A patch of nonpolar side chains bordered by lysines and other polar groups poses a twofold problem: a binder has to cover the greasy surface while accommodating the charges around it. The largely helical site considered here, on an acyltransferase from Vibrio, was of this kind, and it was approached with a helical minibinder of 64 residues. All structures were computed, and every effect on binding was judged from a model's assessment of the interface, not from an experiment.

Target sequence: MSKIKHLSELPHRILVVLSQIFPNNATGCKLRGFVYKYKLKSAGKNLQIATGVIIDNPKNLIVGDNVYIGHNSWINAIGEGIEFGDEVMLGPSVHIVSNNHGYDYERKSSRFAPGCSKKICIGSGVWVGSGAFIGNGVQVGVGSTIGANSTVVKSLPEACVAVGSPAKVIKHHEK

Starting binder sequence: MDEEYEEIEDVFEALREFADERGMSDELREELEEAYEEFKETGDVEAGYDFLTSFLARLAAALA

Backbone model:
């Protein structure tokens, strides 16, 4: 879109830094969401982003409508990327990373080993609790809840509640 | 199309609310209101995007 060219007159990274001055209330998060959305692969309406959010590889991140990303969360959409459905809500300090390093057996080291990436998908309506981690290739089914400080390294079904490190399903939401 | 118009309108309203809550120089407030009236009159989404991105940068710098 030709409008995007004009939007880039100020380097986007600087605009993101400046947006951290807006408060962590509905209005401030809406203003920050407007700032962050223009580098994403795709973004729906009403993106709300709290302060301190870092999005790496934003051109590989897709978000739906009414997504909220909590304070100090880190989303690294490296490689195959990350997709959020509508109404996904991340609590503060959530980490989502679409990459793993390999292992070099001769060097006994991961430092320079080629990584691998599998797409992460967070279904619509998912609530990710504060401090949770979601790892490479994880698919979280629609409407699930991930408990605070959980480590999600395997895919989760729809409408479940999962907690722990590693996260395990402890119940399902009732109709 | 109508969705883009509504999103830009929402950002204008959020800025107006921010001005009421946190304060904004008289010059910036006047500029915001004038731009919003023009946007409502023309429906020009491209001009709205252009104004809002420039204005947000200037507002953030003024608050820093």
């Amino acid at each position: 879109m030709s409008k995007i060219k004009h939007l880039s007159e100020l380097p986007h990274r600087i605009l993101v830094v400046l947006s951290q001055i807006f408060p962590n209330n509905a209005t401030g998060c809406k203003l920050r969401g407007f700032v962050y959305k223009y580098k994403l692969k795709s973004a729906g309406k009403n993106l709300q982003i709290a302060t301190g959010v870092i999005i790496d590889n934003p051109k590989n991140l897709i978000v739906g409508d009414n997504v909220y990303i909590g304070h100090n969360s880190w989303i690294n959409a490296i490689g195959e990327g990350i997709e959020f459905g509508d109404e996904v809500m991340l609590g503060p300090s959530v980490h989502i990373v679409s990459n793993n390093h390999g292992y070099d057996y001769e060097r006994k080291s991961s430092r320079f080993a080629p990584g691998c990436s599998k797409k992460i998908c967070i279904g619509s309506g998912v609530w990710v609790g504060s401090g949770a981690f979601i790892g490479n290739g994880v698919q979280v089914g629609v409407g699930s809840t991930i408990g605070a400080n959980s480590t999600v390294v395997k895919s989760l079904p729809e409408a479940c509640v999962a907690v722990g490190s590693p996260a395990k399903v402890i119940k399902h939401h009732e109709k | 199309m109508d969705e883009e118009y509504e999103e830009i309108e929402d950002v204008f309203e959020a800025l107006r609310e921010f001005a009421d809550e946190r304060g904004m120089s008289d010059e910036l407030r006047e500029e915001l209101e004038e731009a919003y009236e023009e946007f409502k009159e023309t429906g020009d989404v491209e001009a709205g995007y252009d104004f809002l991105t420039s204005f947000l940068a200037r507002l953030a710098a003024a608050l820093a």

In the starting model, the binder's first and third helices lay over target Phe22, Leu31 and Phe34, while binder Glu7 formed a salt bridge with target Lys37. All mutations were in the binder, and each variant was compared with its parent sequence, the best design up to that point.

Leu52→Met was predicted to leave binding about the same. The leucine, in the third helix, had rested against target Phe34. Methionine is similarly nonpolar but more flexible; the variant could not be placed reliably, so its contacts were unknown. The parent sequence was kept.

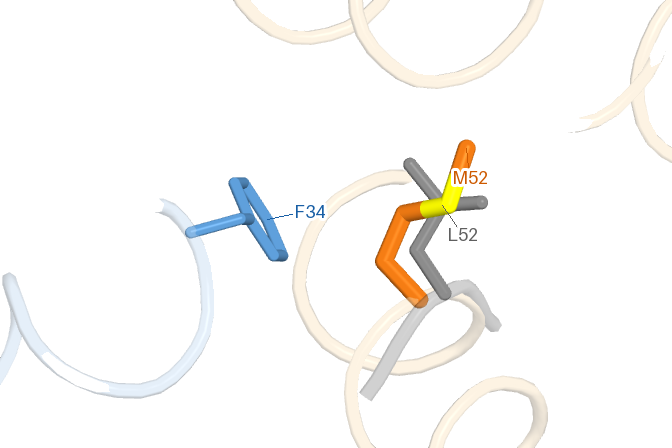
Leu52→Met near target Phe34, with the old side chain gray, the new one orange and target residues blue, as in all close-ups. These views use one predicted model apiece and draw its polar contacts as dashes; some don't hold up in repeat predictions, and the text doesn't count them.

Glu46→Asp/Leu56→Met also made little difference to predicted binding. Met56 preserved the leucine's contacts with target Phe22, Leu31 and Phe34 and extended to Val35, while Asp46 gave up a marginal contact with target Lys3. Binder Glu21 gained a hydrogen bond to target Asn25, and binder Ala60 reached target Ile21. These additions brought no net benefit, and neither mutation was retained.

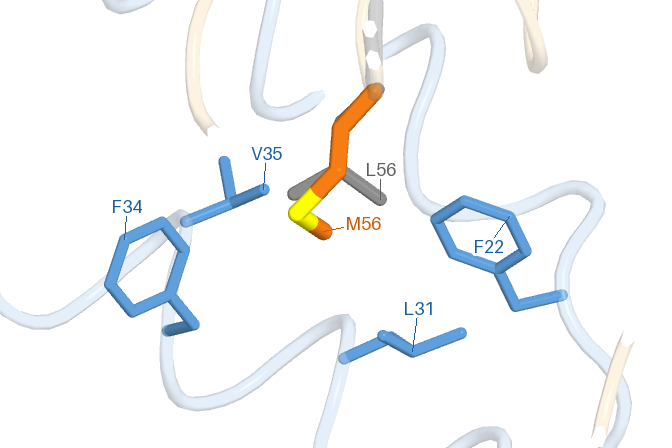
Leu56→Met with target Phe22, Leu31, Phe34 and Val35.

The Glu7→Met/Ala14→Gly variant was predicted to bind more weakly and was discarded. No dependable model of the complex emerged. Methionine could not maintain the salt bridge to target Lys37, and glycine both removed the methyl group facing target Leu31 and is a poor helix former. Either mutation could have been responsible.

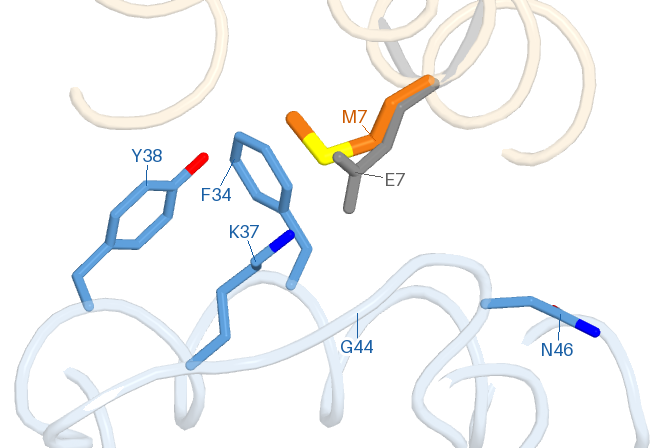
Glu7→Met, overlaid on the earlier design's pose, with target Phe34, Lys37 and Tyr38.

Thr53→Met/Leu63→Met was predicted to bind more tightly and became the parent sequence. Thr53 had touched only target Phe34, whereas Met53 also reached Leu15 and Val35. At the end of the same helix, Met63 added target Phe22 to the leucine's contact with Ile21. Long, pliable side chains probably covered this nonpolar surface better, although their contributions were not separated. The first helix lost some contacts, including the hydrogen bond from binder Glu17 to target Thr27.

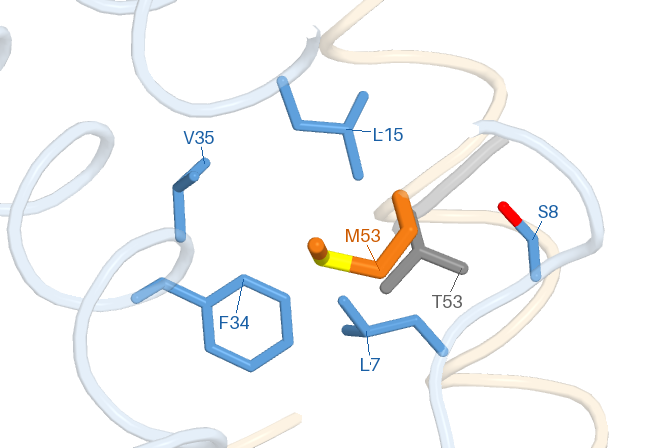
Thr53→Met with target Leu7, Ser8, Leu15, Phe34 and Val35.

With Glu7→Ile alone, predicted binding was much weaker, and the mutation was dropped. The variant's placement was uncertain, but isoleucine has no carboxylate to pair with target Lys37. The result suggested that a hydrocarbon could not stand in for the acid at this edge of the site.

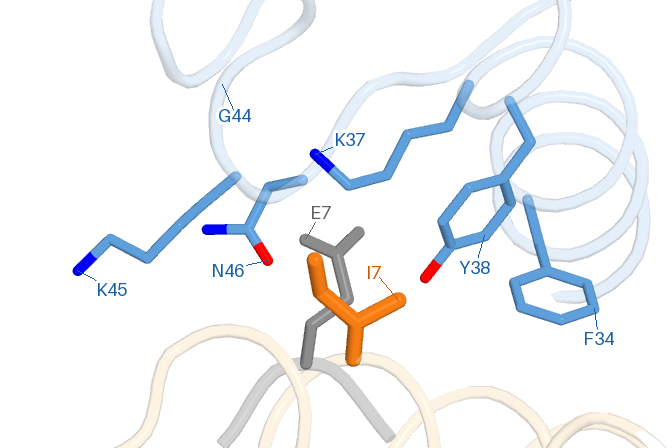
Glu7→Ile with target Phe34, Lys37, Tyr38 and Lys45.

Weaker binding was predicted for Glu6→Asp/Met53→Ile/Leu56→Val, which was set aside without yielding a trustworthy pose. Glu6 had made no consistent contact, but Met53 and Leu56 together had covered target Leu15, Phe22, Leu31, Phe34 and Val35. Their shorter, β-branched replacements may have lacked the reach to do so, though no single mutation could be blamed.

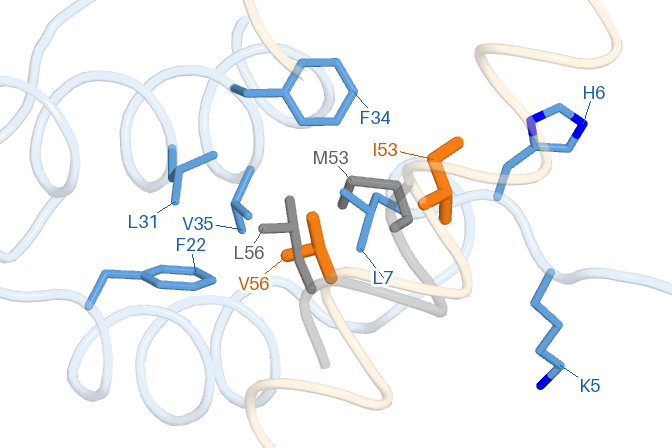
Met53→Ile/Leu56→Val with target Phe22, Leu31, Phe34 and Val35.

Glu6→Ala/Ala60→Ile was likewise predicted to bind more weakly and was not kept. Ala60, in the third helix, had sat against target Leu18 and Phe22. Isoleucine may have been too bulky for that space, but the modelled arrangement was unreliable, and an effect from losing the acid at binder position 6 could not be excluded.

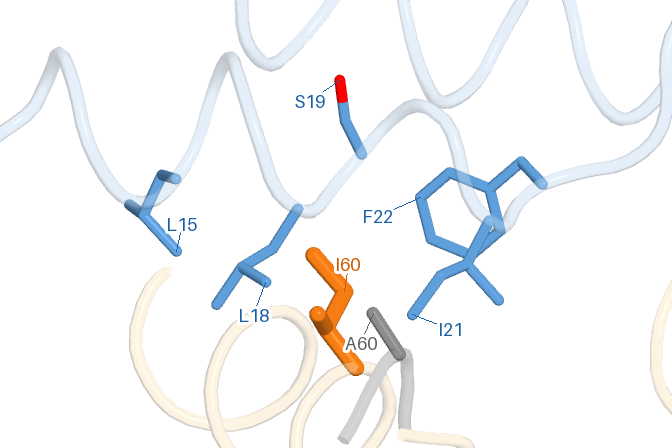
Ala60→Ile with target Leu15, Leu18, Ile21 and Phe22.

For Ala14→Ile, the prediction was tighter binding. In the parent sequence, this first-helix alanine only grazed target Thr27 and Leu31. Isoleucine lay against both and against Lys30, whose side chain is hydrocarbon for most of its length, and binder Glu17 also came into contact with target Thr27. The larger residue appeared to fill a gap in the interface, and it was carried forward.

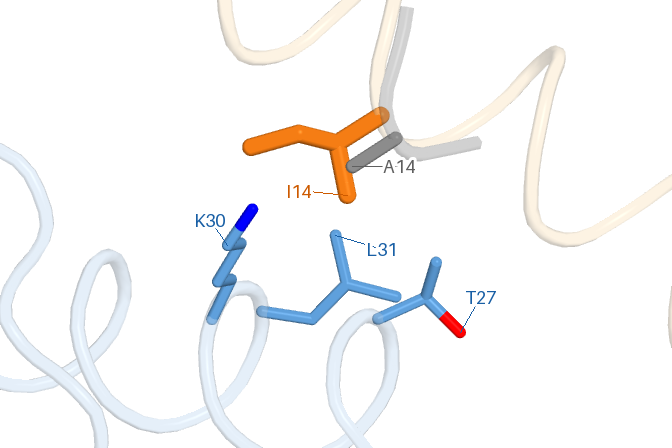
Ala14→Ile with target Thr27, Lys30 and Leu31.

Glu4→Lys/Glu7→Arg/Leu-replacing Met63→Lys was predicted to bind far more weakly and was rejected. No credible pose was obtained. Arg7 reversed the charge that had paired with target Lys37, and Lys63 introduced a charge where methionine had met target Ile21 and Phe22. Both were plausible liabilities, while Glu4 had had no stable contact to lose.

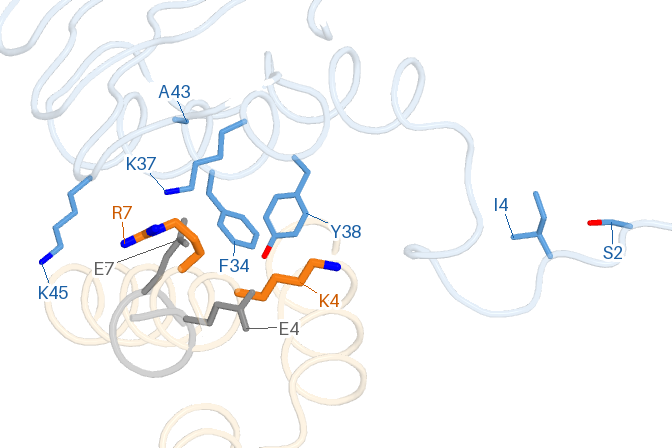
Glu7→Arg/Glu4→Lys with target Ile4, Phe34, Lys37, Tyr38 and Lys45.

Phe18→Tyr was predicted to bind much more weakly, so the phenylalanine stayed. Its ring, on the first helix, had nestled among target Phe22, Pro23, Thr27 and Leu31. Tyrosine retained only Thr27, and binder Ile14 and Glu17 lost touch with that threonine. The mostly nonpolar recess apparently had no room or suitable partner for the added hydroxyl.

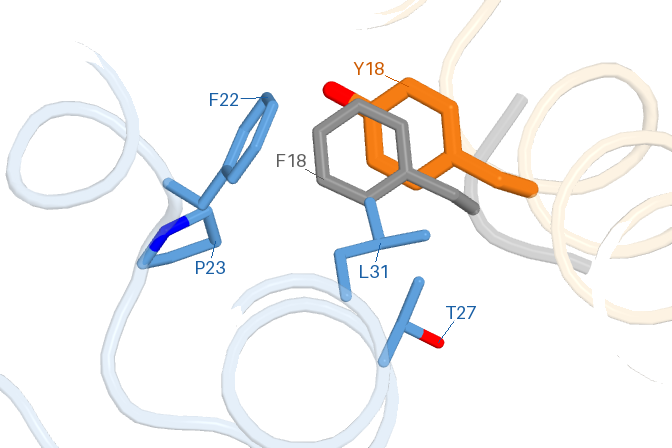
Phe18→Tyr with target Phe22, Pro23, Thr27 and Leu31.

A large loss of predicted affinity followed Ile8→Glu, which was not adopted. The isoleucine had touched target Phe34 from the first helix, and the variant could not be positioned with confidence. A carboxylate there may have been costly to bury beside the aromatic ring, or may have disturbed the binder's own helical packing.

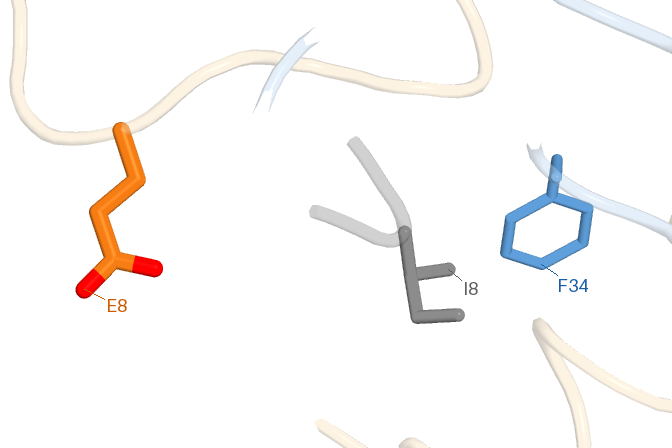
Ile8→Glu, overlaid on the earlier design's pose, with target Phe34.

Glu7→Asp was predicted to bind far more tightly and became the parent sequence. Glutamate had touched target Phe34 and formed a salt bridge with Lys37. Aspartate, shorter by a methylene, left Phe34 but kept the Lys37 bridge, formed another with target Lys45 and hydrogen-bonded to target Tyr38. The shorter side chain seemed to hold the same charge where these polar groups could share it. Nearby, binder Glu4 gained contacts with target Ser2 and Ile4 and a hydrogen bond to the backbone of Lys3.

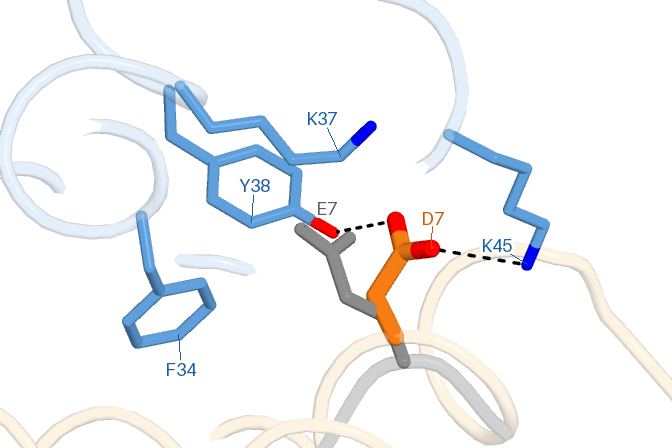
Glu7→Asp with target Phe34, Lys37, Tyr38 and Lys45.

The Ile8→Ser/Leu15→Arg/Phe18→Asp variant was predicted to bind much more weakly and was abandoned. In the parent sequence, Ile8 had met target Phe34, Leu15 had met target Leu31, and Phe18 had met target Phe22, Pro23 and Leu31. No convincing complex was modelled, presumably because polar and charged groups now lined this hydrophobic face of the first helix. The individual costs were unresolved.

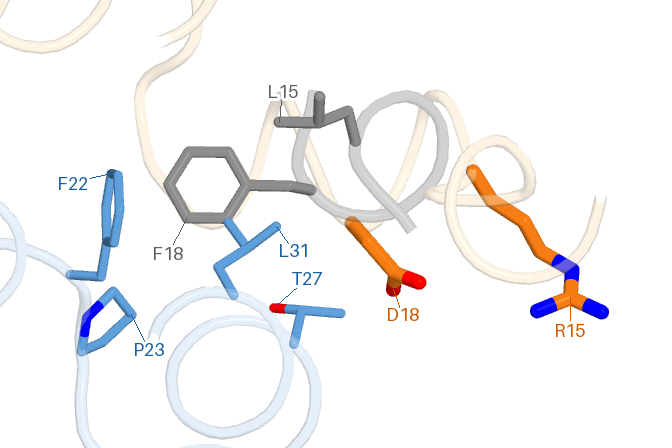
Phe18→Asp/Leu15→Arg, overlaid on the earlier design's pose, with target Phe22, Pro23, Thr27 and Leu31.

Far weaker binding was also predicted for Asp7→Asn/Glu17→Phe/Ala64→Lys, leaving the parent sequence in place. Asparagine resembles aspartate in shape but cannot form salt bridges with target Lys37 and Lys45, which offered a likely explanation. However, the pose was uncertain, and the variant also altered binder Glu17, which had touched target Thr27, and the terminal Ala64, which had brushed target Ile21.

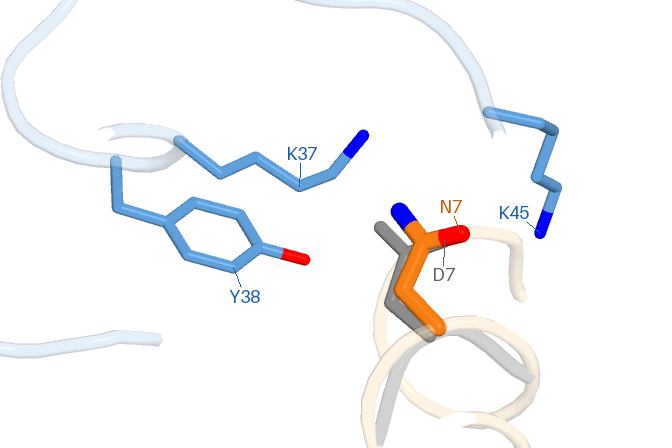
Asp7→Asn, overlaid on the earlier design's pose, with target Lys37, Tyr38 and Lys45.

Glu4→Lys/Arg22→Gln/Leu56→Ile was predicted to bind more tightly, and all three mutations were carried forward. Leu56 had by then been touching only target Phe22 and Leu31; Ile56 held these and regained Phe34. Gln22 lay against target Pro23, as the arginine had. Lys4 kept the glutamate's contact with target Tyr38 but lost those with Ser2, Lys3 and Ile4. Binder Val45 and Tyr49 also left target Ile4, and binder Ile8 left target Phe34. A better central fit may have outweighed these losses, but no mutation was tested alone.

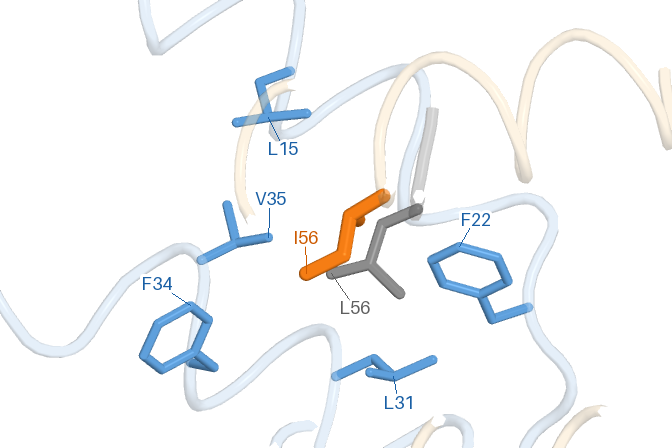
Leu56→Ile with target Leu15, Phe22, Leu31, Phe34 and Val35.

Val11→Leu weakened predicted binding and was not retained. Both side chains reached target Phe34 from the first helix, and in the variant binder Asp7 and Ile14 touched the ring as well. Binder Tyr49, Leu52 and Met53, however, all lost contact with it. The larger residue seemed to favor the first helix's hold on Phe34 at the expense of the third's.

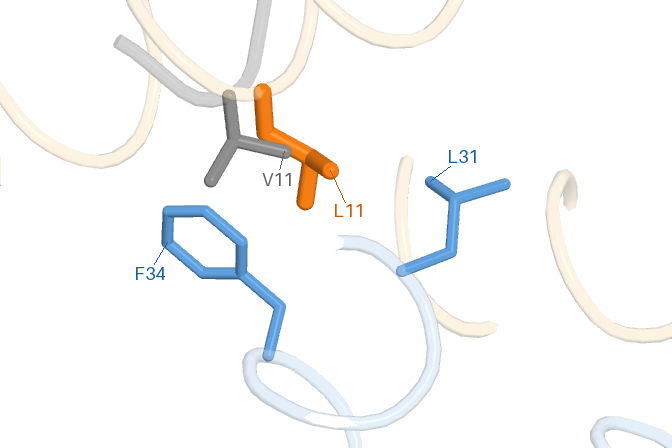
Val11→Leu with target Leu31 and Phe34.

Lys4→Leu was predicted to bind about as tightly as the parent sequence, which was kept. Leucine leaned on target Tyr38 just as lysine had, suggesting that this peripheral contact did not depend on a positive charge.

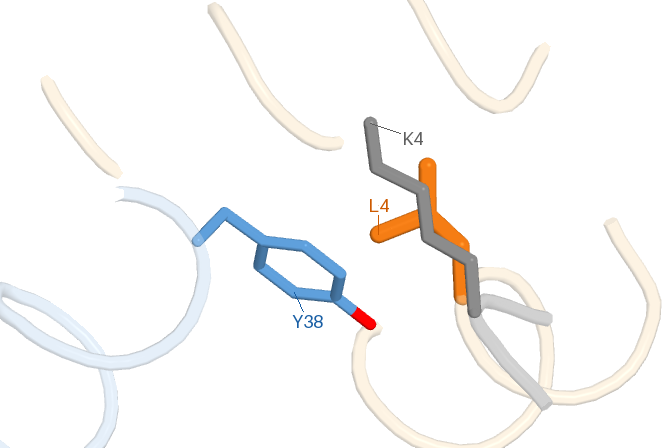
Lys4→Leu with target Tyr38.

The reversion Asp7→Glu was predicted to bind far more weakly, and aspartate was retained. Glutamate again touched target Phe34 and paired with Lys37, but the Lys45 salt bridge and the Tyr38 hydrogen bond disappeared. Binder Lys4 also lost target Tyr38, and binder Met53 lost target Leu15. Because the charge was unchanged, the result pointed to side-chain length as the deciding factor.

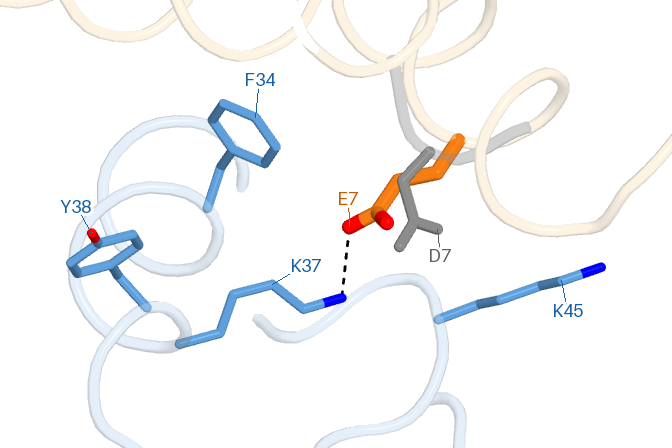
Asp7→Glu with target Phe34, Lys37, Tyr38 and Lys45.

Ala57→Arg left predicted binding essentially unchanged and was not adopted. The third-helix alanine had only skimmed target Leu7, Leu15 and Leu18, whereas arginine made definite contact with Leu15. Any benefit may have been offset by bringing a charge near these leucines, though the contacts alone did not explain the result.

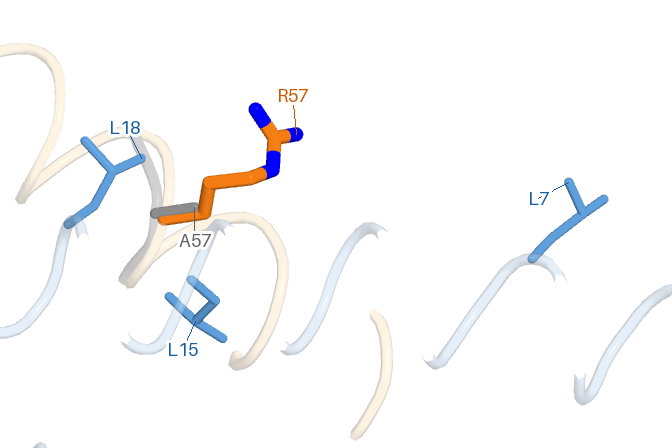
Ala57→Arg with target Leu7, Leu15 and Leu18.

The best design overall carried Glu4→Lys/Glu7→Asp/Ala14→Ile/Arg22→Gln/Thr53→Met/Leu56→Ile/Leu63→Met. It was predicted to bind far more tightly than the starting design, and its interface was modelled with confidence.

Final binder sequence: MDEKYEDIEDVFEILREFADEQGMSDELREELEEAYEEFKETGDVEAGYDFLMSFIARLAAAMA

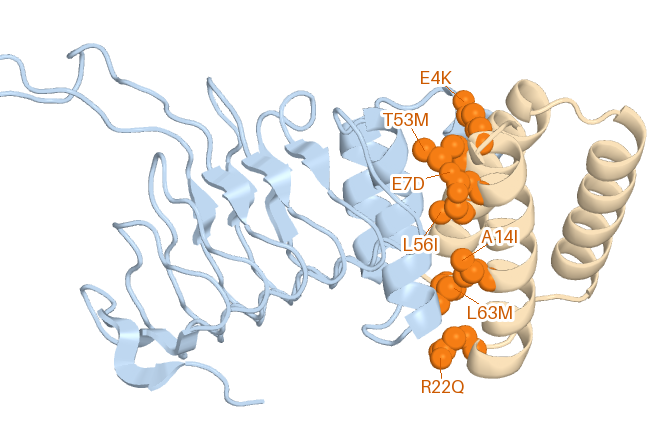
The final complex, with the target pale blue, the binder pale orange and side chains that differ from the start as orange spheres.

Taken together, the predictions favored a fitted hydrophobic face with a precisely placed acid at its edge. At binder position 7 they favored aspartate, engaging target Lys37, Lys45 and Tyr38, over the longer glutamate, and every variant with a neutral or basic residue there fared worse. Along the first helix they favored valine at 11 against target Phe34, isoleucine at 14 against target Thr27, Lys30 and Leu31, and phenylalanine at 18 beside target Phe22 and Pro23, with nonpolar residues kept at 8 and 15. On the third helix, binder Met53, Ile56 and Met63 covered the surface from target Phe34 to Ile21, supported by binder Tyr49, Leu52, Leu59 and Ala60, although the support for those three mutations came only from combined variants. Binder positions 4 and 57 tolerated the alternatives tried. The predictions argued against charges in the nonpolar face, a hydroxyl on the ring at binder position 18, and extra bulk at 11 and possibly at 60.